An arginine on a strand of the flagellar brake protein YcgR, from Thauera aminoaromatica, marked this binding site, offering a charged tip for polar partners and a long stem for packing. The binder was a nanobody. All structures and changes in binding described here came from computation, with nothing measured.

Target sequence: MAELSTPSPASPAPLDGGRGDELEKFTLRGARQILQLLQDLITHRGLITAHTGGGHSFMTAVLKVDEERGRVVLDPSPDPQANRRALAAPRLTCVTQLDGIRIQFPLVGLGEGQDKGRPALFAPLPAEMLRLQRREFYRLQVPLAHELSCLLKAEDLARKPVEVSARVIDIGAGGVAVVVPTGAAEFVIGGTLPACRLALPDGEPIELDLEVRNLNRQTQRNGTEQLRVGLRFAALPRAADTRIQRYIFKTERALNAKARGGL

Starting nanobody: QVQLVESGGGMVQPGGSLRLSCAASGFTFSSYAMSWVRRAPGKGPEWVSTISPSGGSTSYADSVKGRFTISRDNAKNTLYLQMNSLKPEDTALYYCARDLDYWESGTFDIWGQGTQVTVSS

A model of the two together, with the target as the first chain:
Amino acid sequence: MAELSTPSPASPAPLDGGRGDELEKFTLRGARQILQLLQDLITHRGLITAHTGGGHSFMTAVLKVDEERGRVVLDPSPDPQANRRALAAPRLTCVTQLDGIRIQFPLVGLGEGQDKGRPALFAPLPAEMLRLQRREFYRLQVPLAHELSCLLKAEDLARKPVEVSARVIDIGAGGVAVVVPTGAAEFVIGGTLPACRLALPDGEPIELDLEVRNLNRQTQRNGTEQLRVGLRFAALPRAADTRIQRYIFKTERALNAKARGGL
Amino acid sequence: QVQLVESGGGMVQPGGSLRLSCAASGFTFSSYAMSWVRRAPGKGPEWVSTISPSGGSTSYADSVKGRFTISRDNAKNTLYLQMNSLKPEDTALYYCARDLDYWESGTFDIWGQGTQVTVSS
């Protein structure tokens, strides 16, 4: 991890749709809720990052909600290429923040046109909108110096129980990402690892059940192969959640203090 | 303290050009549509042009279409009006205004002091 970053309250990058179960309880699908949230964005002048795919995005805003026609009106980009990419994209993923609350929603069927002689982009109302407090979407990149680890109770290739001590590389309210040497254990997406132990710096390790959500093979700079395992907290007691949030808060404050002092 | 400060006015002959600037401070400039409004001697205010928060959408009064160009630099918190092919009837005090609702014109809450443009032989 070469980069120090101080994440803003609203990261412009979209949240991974593959975490659908953990985000579902924060997803608005009611027409009235969606209209009200879009109106709140207009009233508070929320600046929106619209992602068009391929690493491209542009800044926009909701200028108007046309309830009668069931559409939103967006501010076109002053860059004609950004507008062309947006119109060609199968969907836009819009990301914004309102008073520390992250908002994310898809727009499909984007078109261009005019209303009252003023150019704009138009799309049908989104079918869903995510509305998250910072703690619900933020993932702290764990400093190497903390040597945070999670003891995983997994199985080897022969389906025998093994315990694997995995380094935690990021942590959030819904789970962790860890790295293990390739071949240390067999992991199955959707599989449950019961009674794992997460070691935080202060206090006793937390016992928790983890669900495997993703697996990515990585090659380190020295050529060593490792496996990145994305793990969801299956059932997180309130006391454990509090300890995790405290760790994230303290670590983020310490990292911000170092960034300012290292000027 | 929200402020809008216009500059760039002056005297020019018919057919000449001027570029007006408006420096914004005290608010998130890129979140607001912005307008130019002018007031000729003995007349009421006349809307000239409006630009959307991003700068991607512009609109103009019929009297200035093709001659004036509104633009903004959100990194510098500055609004511009490029005025070409100026006519004597463009003589006015030109105001920068913060537009609360890009879609519904005439909803301005903050104005600058204005900058004078005089077009005469």
């Amino acid at each position: 991890m070469a980069e120090l970053s101080t994440p803003s309250p609203a990261s412009p990058a979209p949240l991974d749709g593959g975490r659908g179960d953990e985000l579902e309880k924060f997803t608005l699908r009611g027409a009235r809720q969606i209209l009200q949230l879009l109106q709140d964005l207009i009233t508070h002048r929320g600046l929106i990052t619209a992602h068009t795919g391929g690493g491209h995005s542009f800044m926009t805003a909701v200028l108007k909600v046309d309830e009668e026609r069931g559409r939103v009106v967006l501010d076109p980009s002053p860059d004609p290429q950004a507008n062309r990419r947006a119109l060609a994209a199968p969907r836009l993923t819009c990301v914004t923040q309102l008073d520390g609350i992250r908002i994310q929603f898809p727009l499909v069927g984007l078109g261009e046109g005019q209303d009252k002689g003023r150019p704009a982009l138009f799309a049908p109302l989104p079918a869903e909108m995510l509305r998250l407090q910072r703690r619900e979407f933020y993932r702290l990149q764990v400093p190497l110096a903390h040597e945070l680890s999670c003891l995983l109770k997994a199985e080897d290739l022969a389906r025998k129980p093994v315990e694997v001590s995995a380094r935690v590389i990021d942590i959030g309210a819904g789970g962790v990402a860890v790295v293990v040497p390739t071949g240390a254990a067999e992991f199955v997406i959707g599989g449950t690892l019961p009674a794992c132990r997460l070691a935080l710096p202060d206090g006793e390790p937390i016992e928790l059940d983890l669900e495997v959500r993703n697996l990515n093979r990585q090659t380190q700079r020295n050529g060593t192969e490792q496996l990145r395992v994305g793990l969801r907290f299956a059932a997180l007691p309130r006391a454990a959640d509090t300890r995790i949030q405290r760790y994230i808060f303290k670590t983020e404050r310490a990292l911000n203090a170092k960034a300012r002092g290292g000027l | 303290q929200v402020q809008l400060v216009e500059s760039g006015g002056g005297m020019v002959q018919p057919g000449g050009s001027l570029r007006l600037s408006c420096a914004a401070s005290g608010f998130t400039f890129s979140s607001y549509a912005m307008s130019w409004v002018r007031r000729a001697p003995g007349k009421g205010p006349e809307w000239v042009s409006t630009i959307s928060p991003s700068g991607g959408s512009t609109s103009y009064a019929d009297s200035v279409k093709g001659r004036f160009t509104i633009s903004r630099d959100n990194a510098k918190n500055t609004l511009y009006l490029q005025m070409n092919s100026l006519k004597p009837e463009d003589t006015a005090l030109y105001y920068c205004a913060r537009d609360l609702d890009y879609w519904e014109s005439g909803t301005f809450d903050i104005w600058g002091q204005g900058t004078q443009v005089t077009v005469s032989s």

Numbering ran sequentially along each chain, without an antibody scheme. That arginine, the target's Arg118, initially met the binder's Ser59 in CDR2 and Tyr102 and Trp103 in CDR3. CDR2 also hydrogen-bonded to the target's Asp75, while CDR1 rested on the target's Arg45. Each candidate was made from the incumbent, the best design up to that point.

If S54L+F108M were made, the prediction ran, binding would probably improve. In CDR2, Ser54 had hydrogen-bonded to the target's Asp75 and the backbone of Pro76. Leucine gave up those side-chain bonds, kept its backbone bond to Asp75, and settled against the target's Met59 and Thr60. Added nonpolar contact was a plausible cause, since binder position 108 made no lasting contact, but neither replacement was tested alone. This candidate became the incumbent.

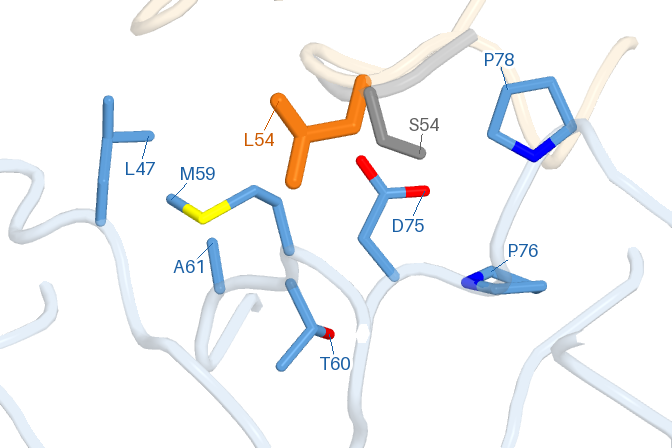
S54L near the target's Met59, Thr60 and Asp75, with the old side chain gray, the new one orange and target residues blue. Dashes in these pictures mark polar contacts in a single prediction; a bond that most other predictions lack is treated as absent in the text.

For S31Q+L54Y+G55F+Y102D, the predicted consequence was far worse binding. No reliable arrangement of the complex emerged, leaving only the old contacts as clues. The binder's Leu54 and Gly55 had lain beside the target's Asp75, where two aromatic rings may have been crowded, and aspartate removed the Tyr102 ring that had leaned on the target's Arg118.

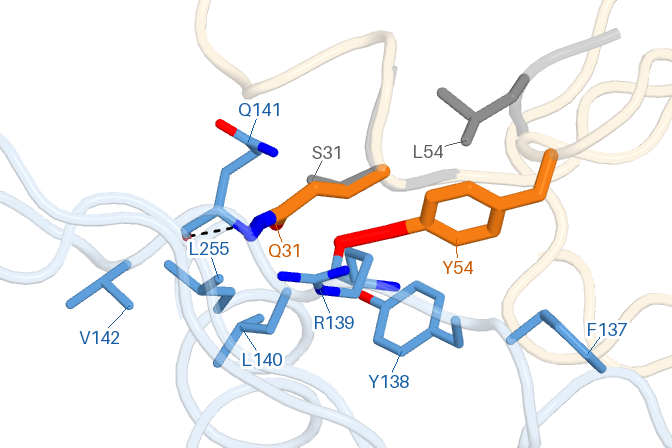
L54Y and S31Q, with the old binder overlaid on the new pose, near the target's Phe137, Tyr138 and Arg139.

In simulations of the complex, S31T+T50F+E104D+T107R+M108F bound slightly more favorably than the incumbent. In CDR1, Thr31 reached the target's Leu47 as well as Arg45, as its extra methyl group might allow. The binder's Phe50 lay against the target's Arg118, which threonine had only grazed, and Asp104 in CDR3 preserved a salt bridge to the target's Lys116. The binder's Tyr102 shifted from Arg118 to the target's Arg45 and Leu63. All five replacements were carried forward, their separate shares unknown.

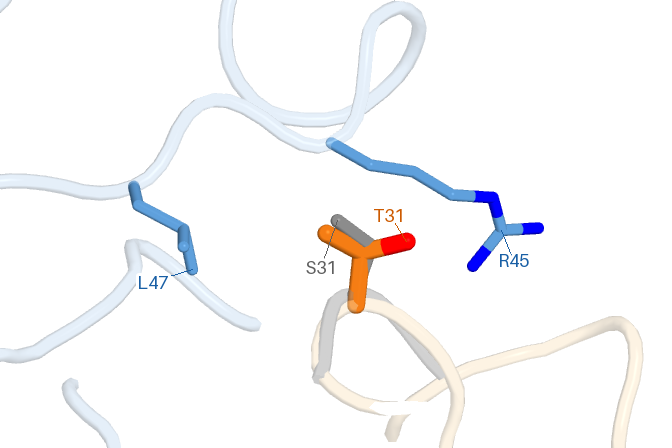
S31T beside the target's Arg45 and Leu47.

Were L54R+Y102D+S105W introduced, binding would be expected to suffer severely. The model could not place this nanobody with confidence. Arginine put a charge where the binder's Leu54 had met the target's Leu47, Met59 and Thr60, and aspartate put another where its Tyr102 had met the target's Leu63. Either could have spoiled a largely nonpolar contact, and the incumbent stayed.

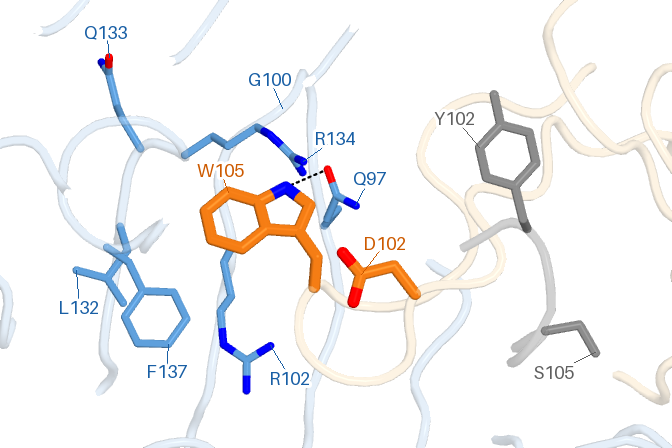
S105W and Y102D, with the old binder overlaid on the new pose, near the target's Gln97, Arg102 and Arg134.

With F50Y+L100Q, the computed result was that binding held about level. The binder's Tyr50 lay on the target's Arg118 as phenylalanine had. In CDR3, Gln100 hydrogen-bonded to the target's Arg45, replacing a bond from the leucine backbone. Other contacts came and went, and the candidate was not kept.

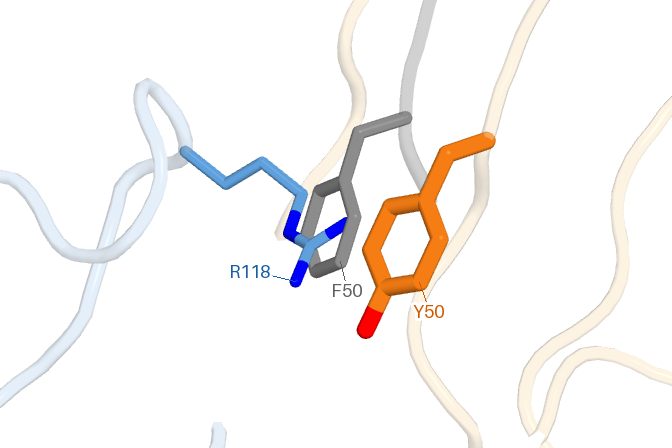
F50Y beside the target's Arg118.

The modelled S52Y+G55Y+L100Y variant bound far less favorably than the incumbent and had no dependable pose. The binder's Ser52 had hydrogen-bonded to the target's Asp75, with Gly55 close by in CDR2. Both candidates with a ring at position 55 had now fared badly, suggesting limited room, although other replacements accompanied it each time.

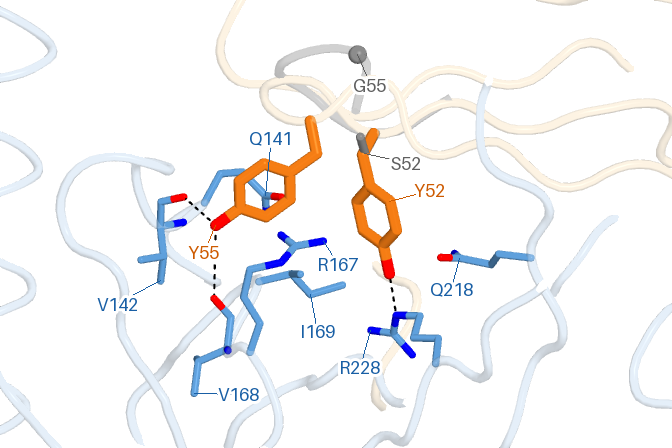
G55Y and S52Y, with the old binder overlaid on the new pose, near the target's Gln141, Arg167 and Ile169.

If S30R+F50Y were made, predicted binding would be essentially untouched. In CDR1, Arg30 rested on the target's Leu47, which serine had scarcely reached, and the binder's Tyr50 kept the contact with Arg118. That target arginine gained a salt bridge to the binder's Asp101 but also came near its like-charged Arg107, while CDR3 lost hydrogen bonds. Gains and losses may have cancelled, and the incumbent remained.

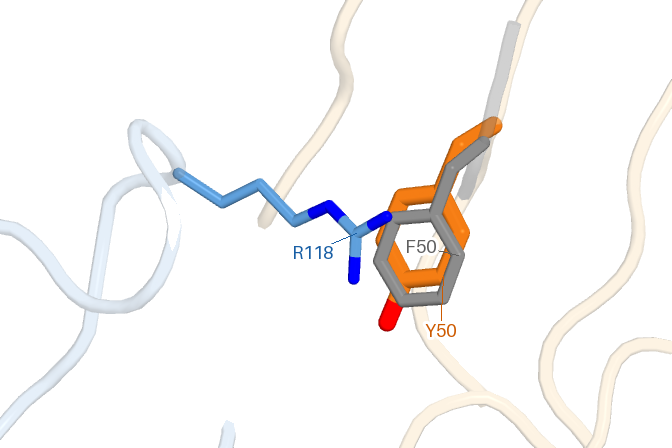
F50Y shown with the target's Arg118.

The predicted consequence of F50Y+T58I+S59D+Y102L was improved binding. In CDR2, Asp59 turned serine's hydrogen bond with the target's Arg118 into a salt bridge. In CDR3, Leu102 kept contact with the target's Leu63 and exchanged Arg45 for the helix residue Ile42, a natural partner for an aliphatic side chain. Since F50Y had appeared in two neutral candidates, these two changes seemed likelier contributors, though neither was isolated. All four replacements entered the incumbent.

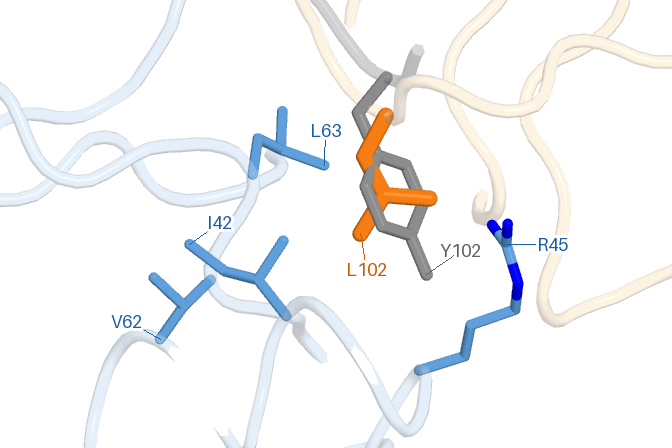
Y102L among the target's Ile42, Arg45, Val62 and Leu63.

In simulations, T28D+I58T bound slightly less favorably than the incumbent. Binder position 28 made no persistent contact, and position 58 only brushed the target's Pro119 with either side chain. The binder's Asp104 came near the target's Asp115, a possible repulsion, but the replaced residues' own contacts did not explain the decline.

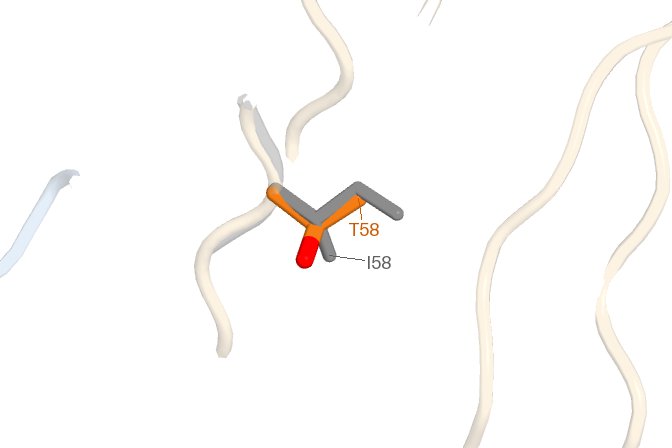
I58T, with no target residue close enough to be drawn.

Had S57Y+W103Y+D104Q been adopted, binding would have been badly compromised, according to the prediction. The binder's Trp103 had spanned the target's Leu63, Lys64, Val73, Asp115, Arg118 and Ala120, and the smaller tyrosine lost the last two. The binder's Gln104 traded a salt bridge with the target's Lys64 for a hydrogen bond to Lys116. Although Tyr57 in CDR2 gained contacts, its neighbors Tyr50, Pro53 and Asp59 lost packing, so its bulk may have unsettled the loop.

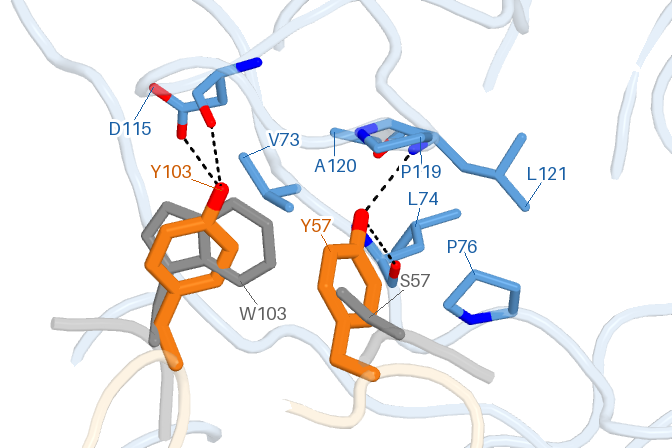
W103Y and S57Y near the target's Val73, Pro76, Asp115 and Ala120.

For A33Q+I58T, the computed outcome was worse binding. Neither alanine nor glutamine at CDR1 position 33 held a contact with the target. Elsewhere, the binder's Gly56 lost its backbone bond to the target's Asp75, and its Leu102 left the target's Ile42, suggesting an indirect effect on how the loops sat.

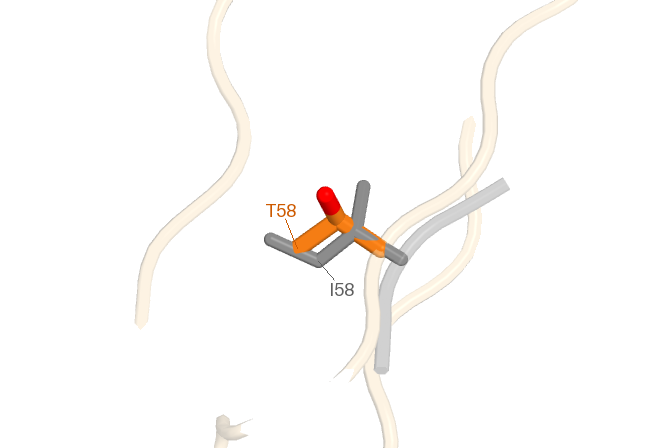
I58T in the A33Q+I58T candidate, with no target residue near enough to show.

The simulated A33S+I58T variant bound far less favorably than the incumbent, and its placement was uncertain. Because I58T had also appeared in a candidate that slipped only slightly, suspicion fell on the loss of the binder's Ala33. Size could not readily explain serine faring worse than glutamine. Polarity might have been unwelcome there, but the contacts gave no answer.

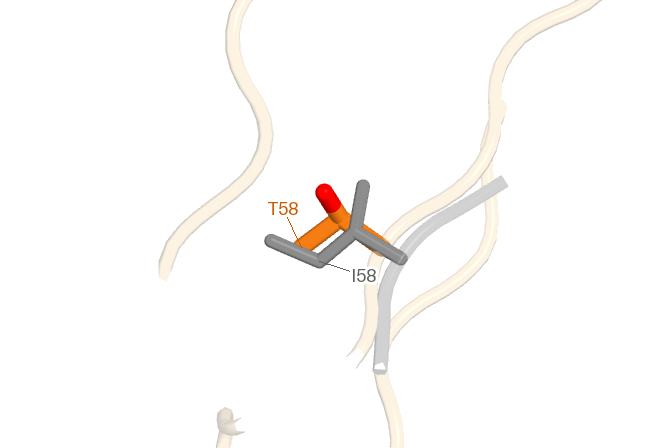
I58T in the A33S+I58T candidate, with no target residue within drawing range.

If T31A+Y50R+P53H+W103D+D104A were made, binding would be expected to deteriorate greatly. No trustworthy pose was found. The replacements removed the binder's Trp103 ring and Asp104 salt bridge, put a positive charge where its Tyr50 had faced the target's Arg118, and changed a proline that had touched the target's Leu63. The blame could not be apportioned.

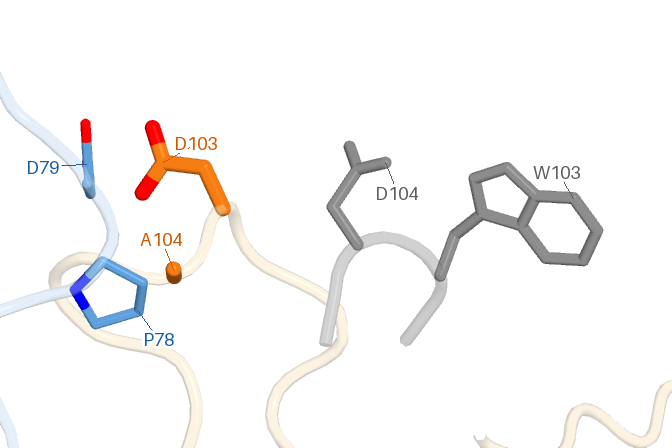
W103D and D104A, with the old binder overlaid on the new pose, near the target's Pro78 and Asp79.

For S30R+I58K+L100I+S105T+R107K, the prediction was that binding improved. The binder's Arg30 lay against the target's Leu47, presumably through its hydrocarbon stem. In CDR3, Ile100 and Thr105 preserved hydrogen bonds to the target's Arg45 and Arg118, respectively, while the two new lysines made little or no contact. The binder's Leu54 gained packing with the target's Asp75, and its Leu102 lost Ile42. S30R had earlier appeared in a neutral candidate, so no single cause stood out. The whole set passed into the incumbent.

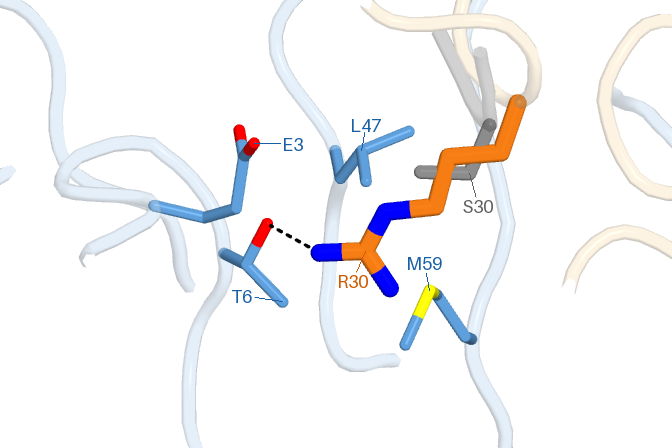
S30R near the target's Glu3, Thr6, Leu47 and Met59.

In the modelled complex, T28R+L54F bound about as favorably as the incumbent. The binder's Phe54 met the same target residues as leucine, suggesting that this patch accepted either hydrophobic side chain. Arg28 in CDR1 only skimmed the target's His44, Arg45 and Leu47. Neither replacement was kept.

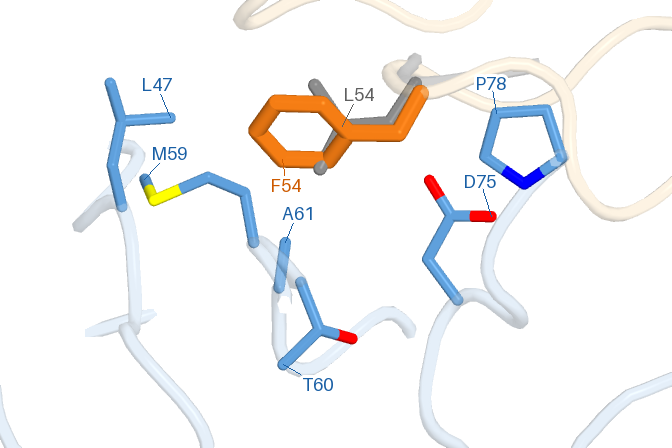
L54F beside the target's Leu47, Met59, Thr60 and Asp75.

Were W103E made alone, predicted binding would be severely compromised. Of the target residues that the binder's tryptophan had covered, glutamate retained only Lys64, and the hydrogen bonds to Asp115 and Arg118 disappeared. Here the loss could be assigned to one replacement. Most likely, a small acid could neither cover the target's Leu63, Val73 and Ala120 nor sit comfortably beside its Asp115.

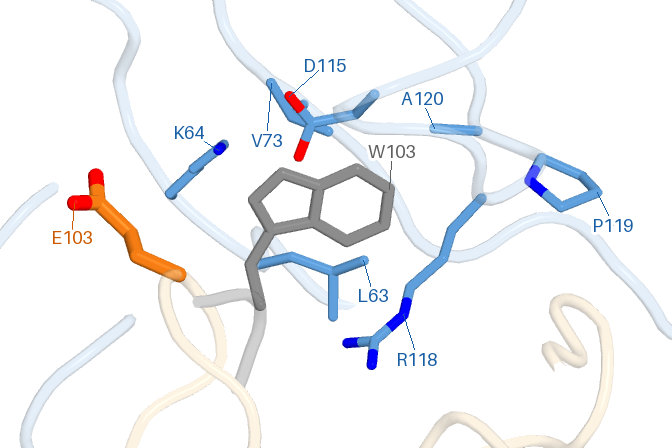
W103E among the target's Leu63, Lys64, Val73, Asp115, Arg118 and Ala120.

The best design overall was therefore the incumbent established by S30R+I58K+L100I+S105T+R107K. It was predicted to bind far better than the starting nanobody, with a confidently modelled interface.

Final sequence: QVQLVESGGGMVQPGGSLRLSCAASGFTFRTYAMSWVRRAPGKGPEWVSYISPLGGSKDYADSVKGRFTISRDNAKNTLYLQMNSLKPEDTALYYCARDIDLWDTGKFDIWGQGTQVTVSS

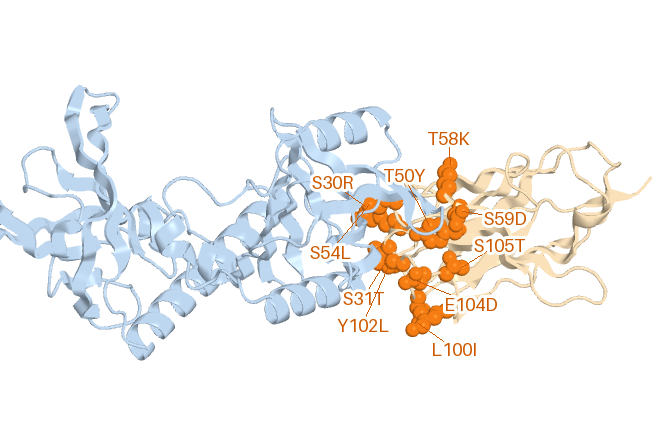
The whole final complex, with the target pale blue, the binder pale orange and side chains that differ from the start as orange spheres.

Taken together, the predictions favored tryptophan at binder position 103, spread across the target's strands and hydrogen-bonded to its Asp115. Support for other choices came from combined replacements and was less direct. The target's Arg118 was best served by an aromatic ring at binder position 50, aspartate at 59 and a small hydroxyl side chain at 105. The target's patch around Leu47 and Met59 suited leucine or phenylalanine at binder position 54, with the binder's Arg30 and Thr31 alongside. The favored binder also kept Ser52 bonded to the target's Asp75, Pro53 and Leu102 against the target's Leu63, and an acid at 104 near a target lysine. The predictions argued against replacing the binder's Trp103 or Ala33, putting bulky rings at its positions 52, 55 or 57, and placing charges at 54 or 102.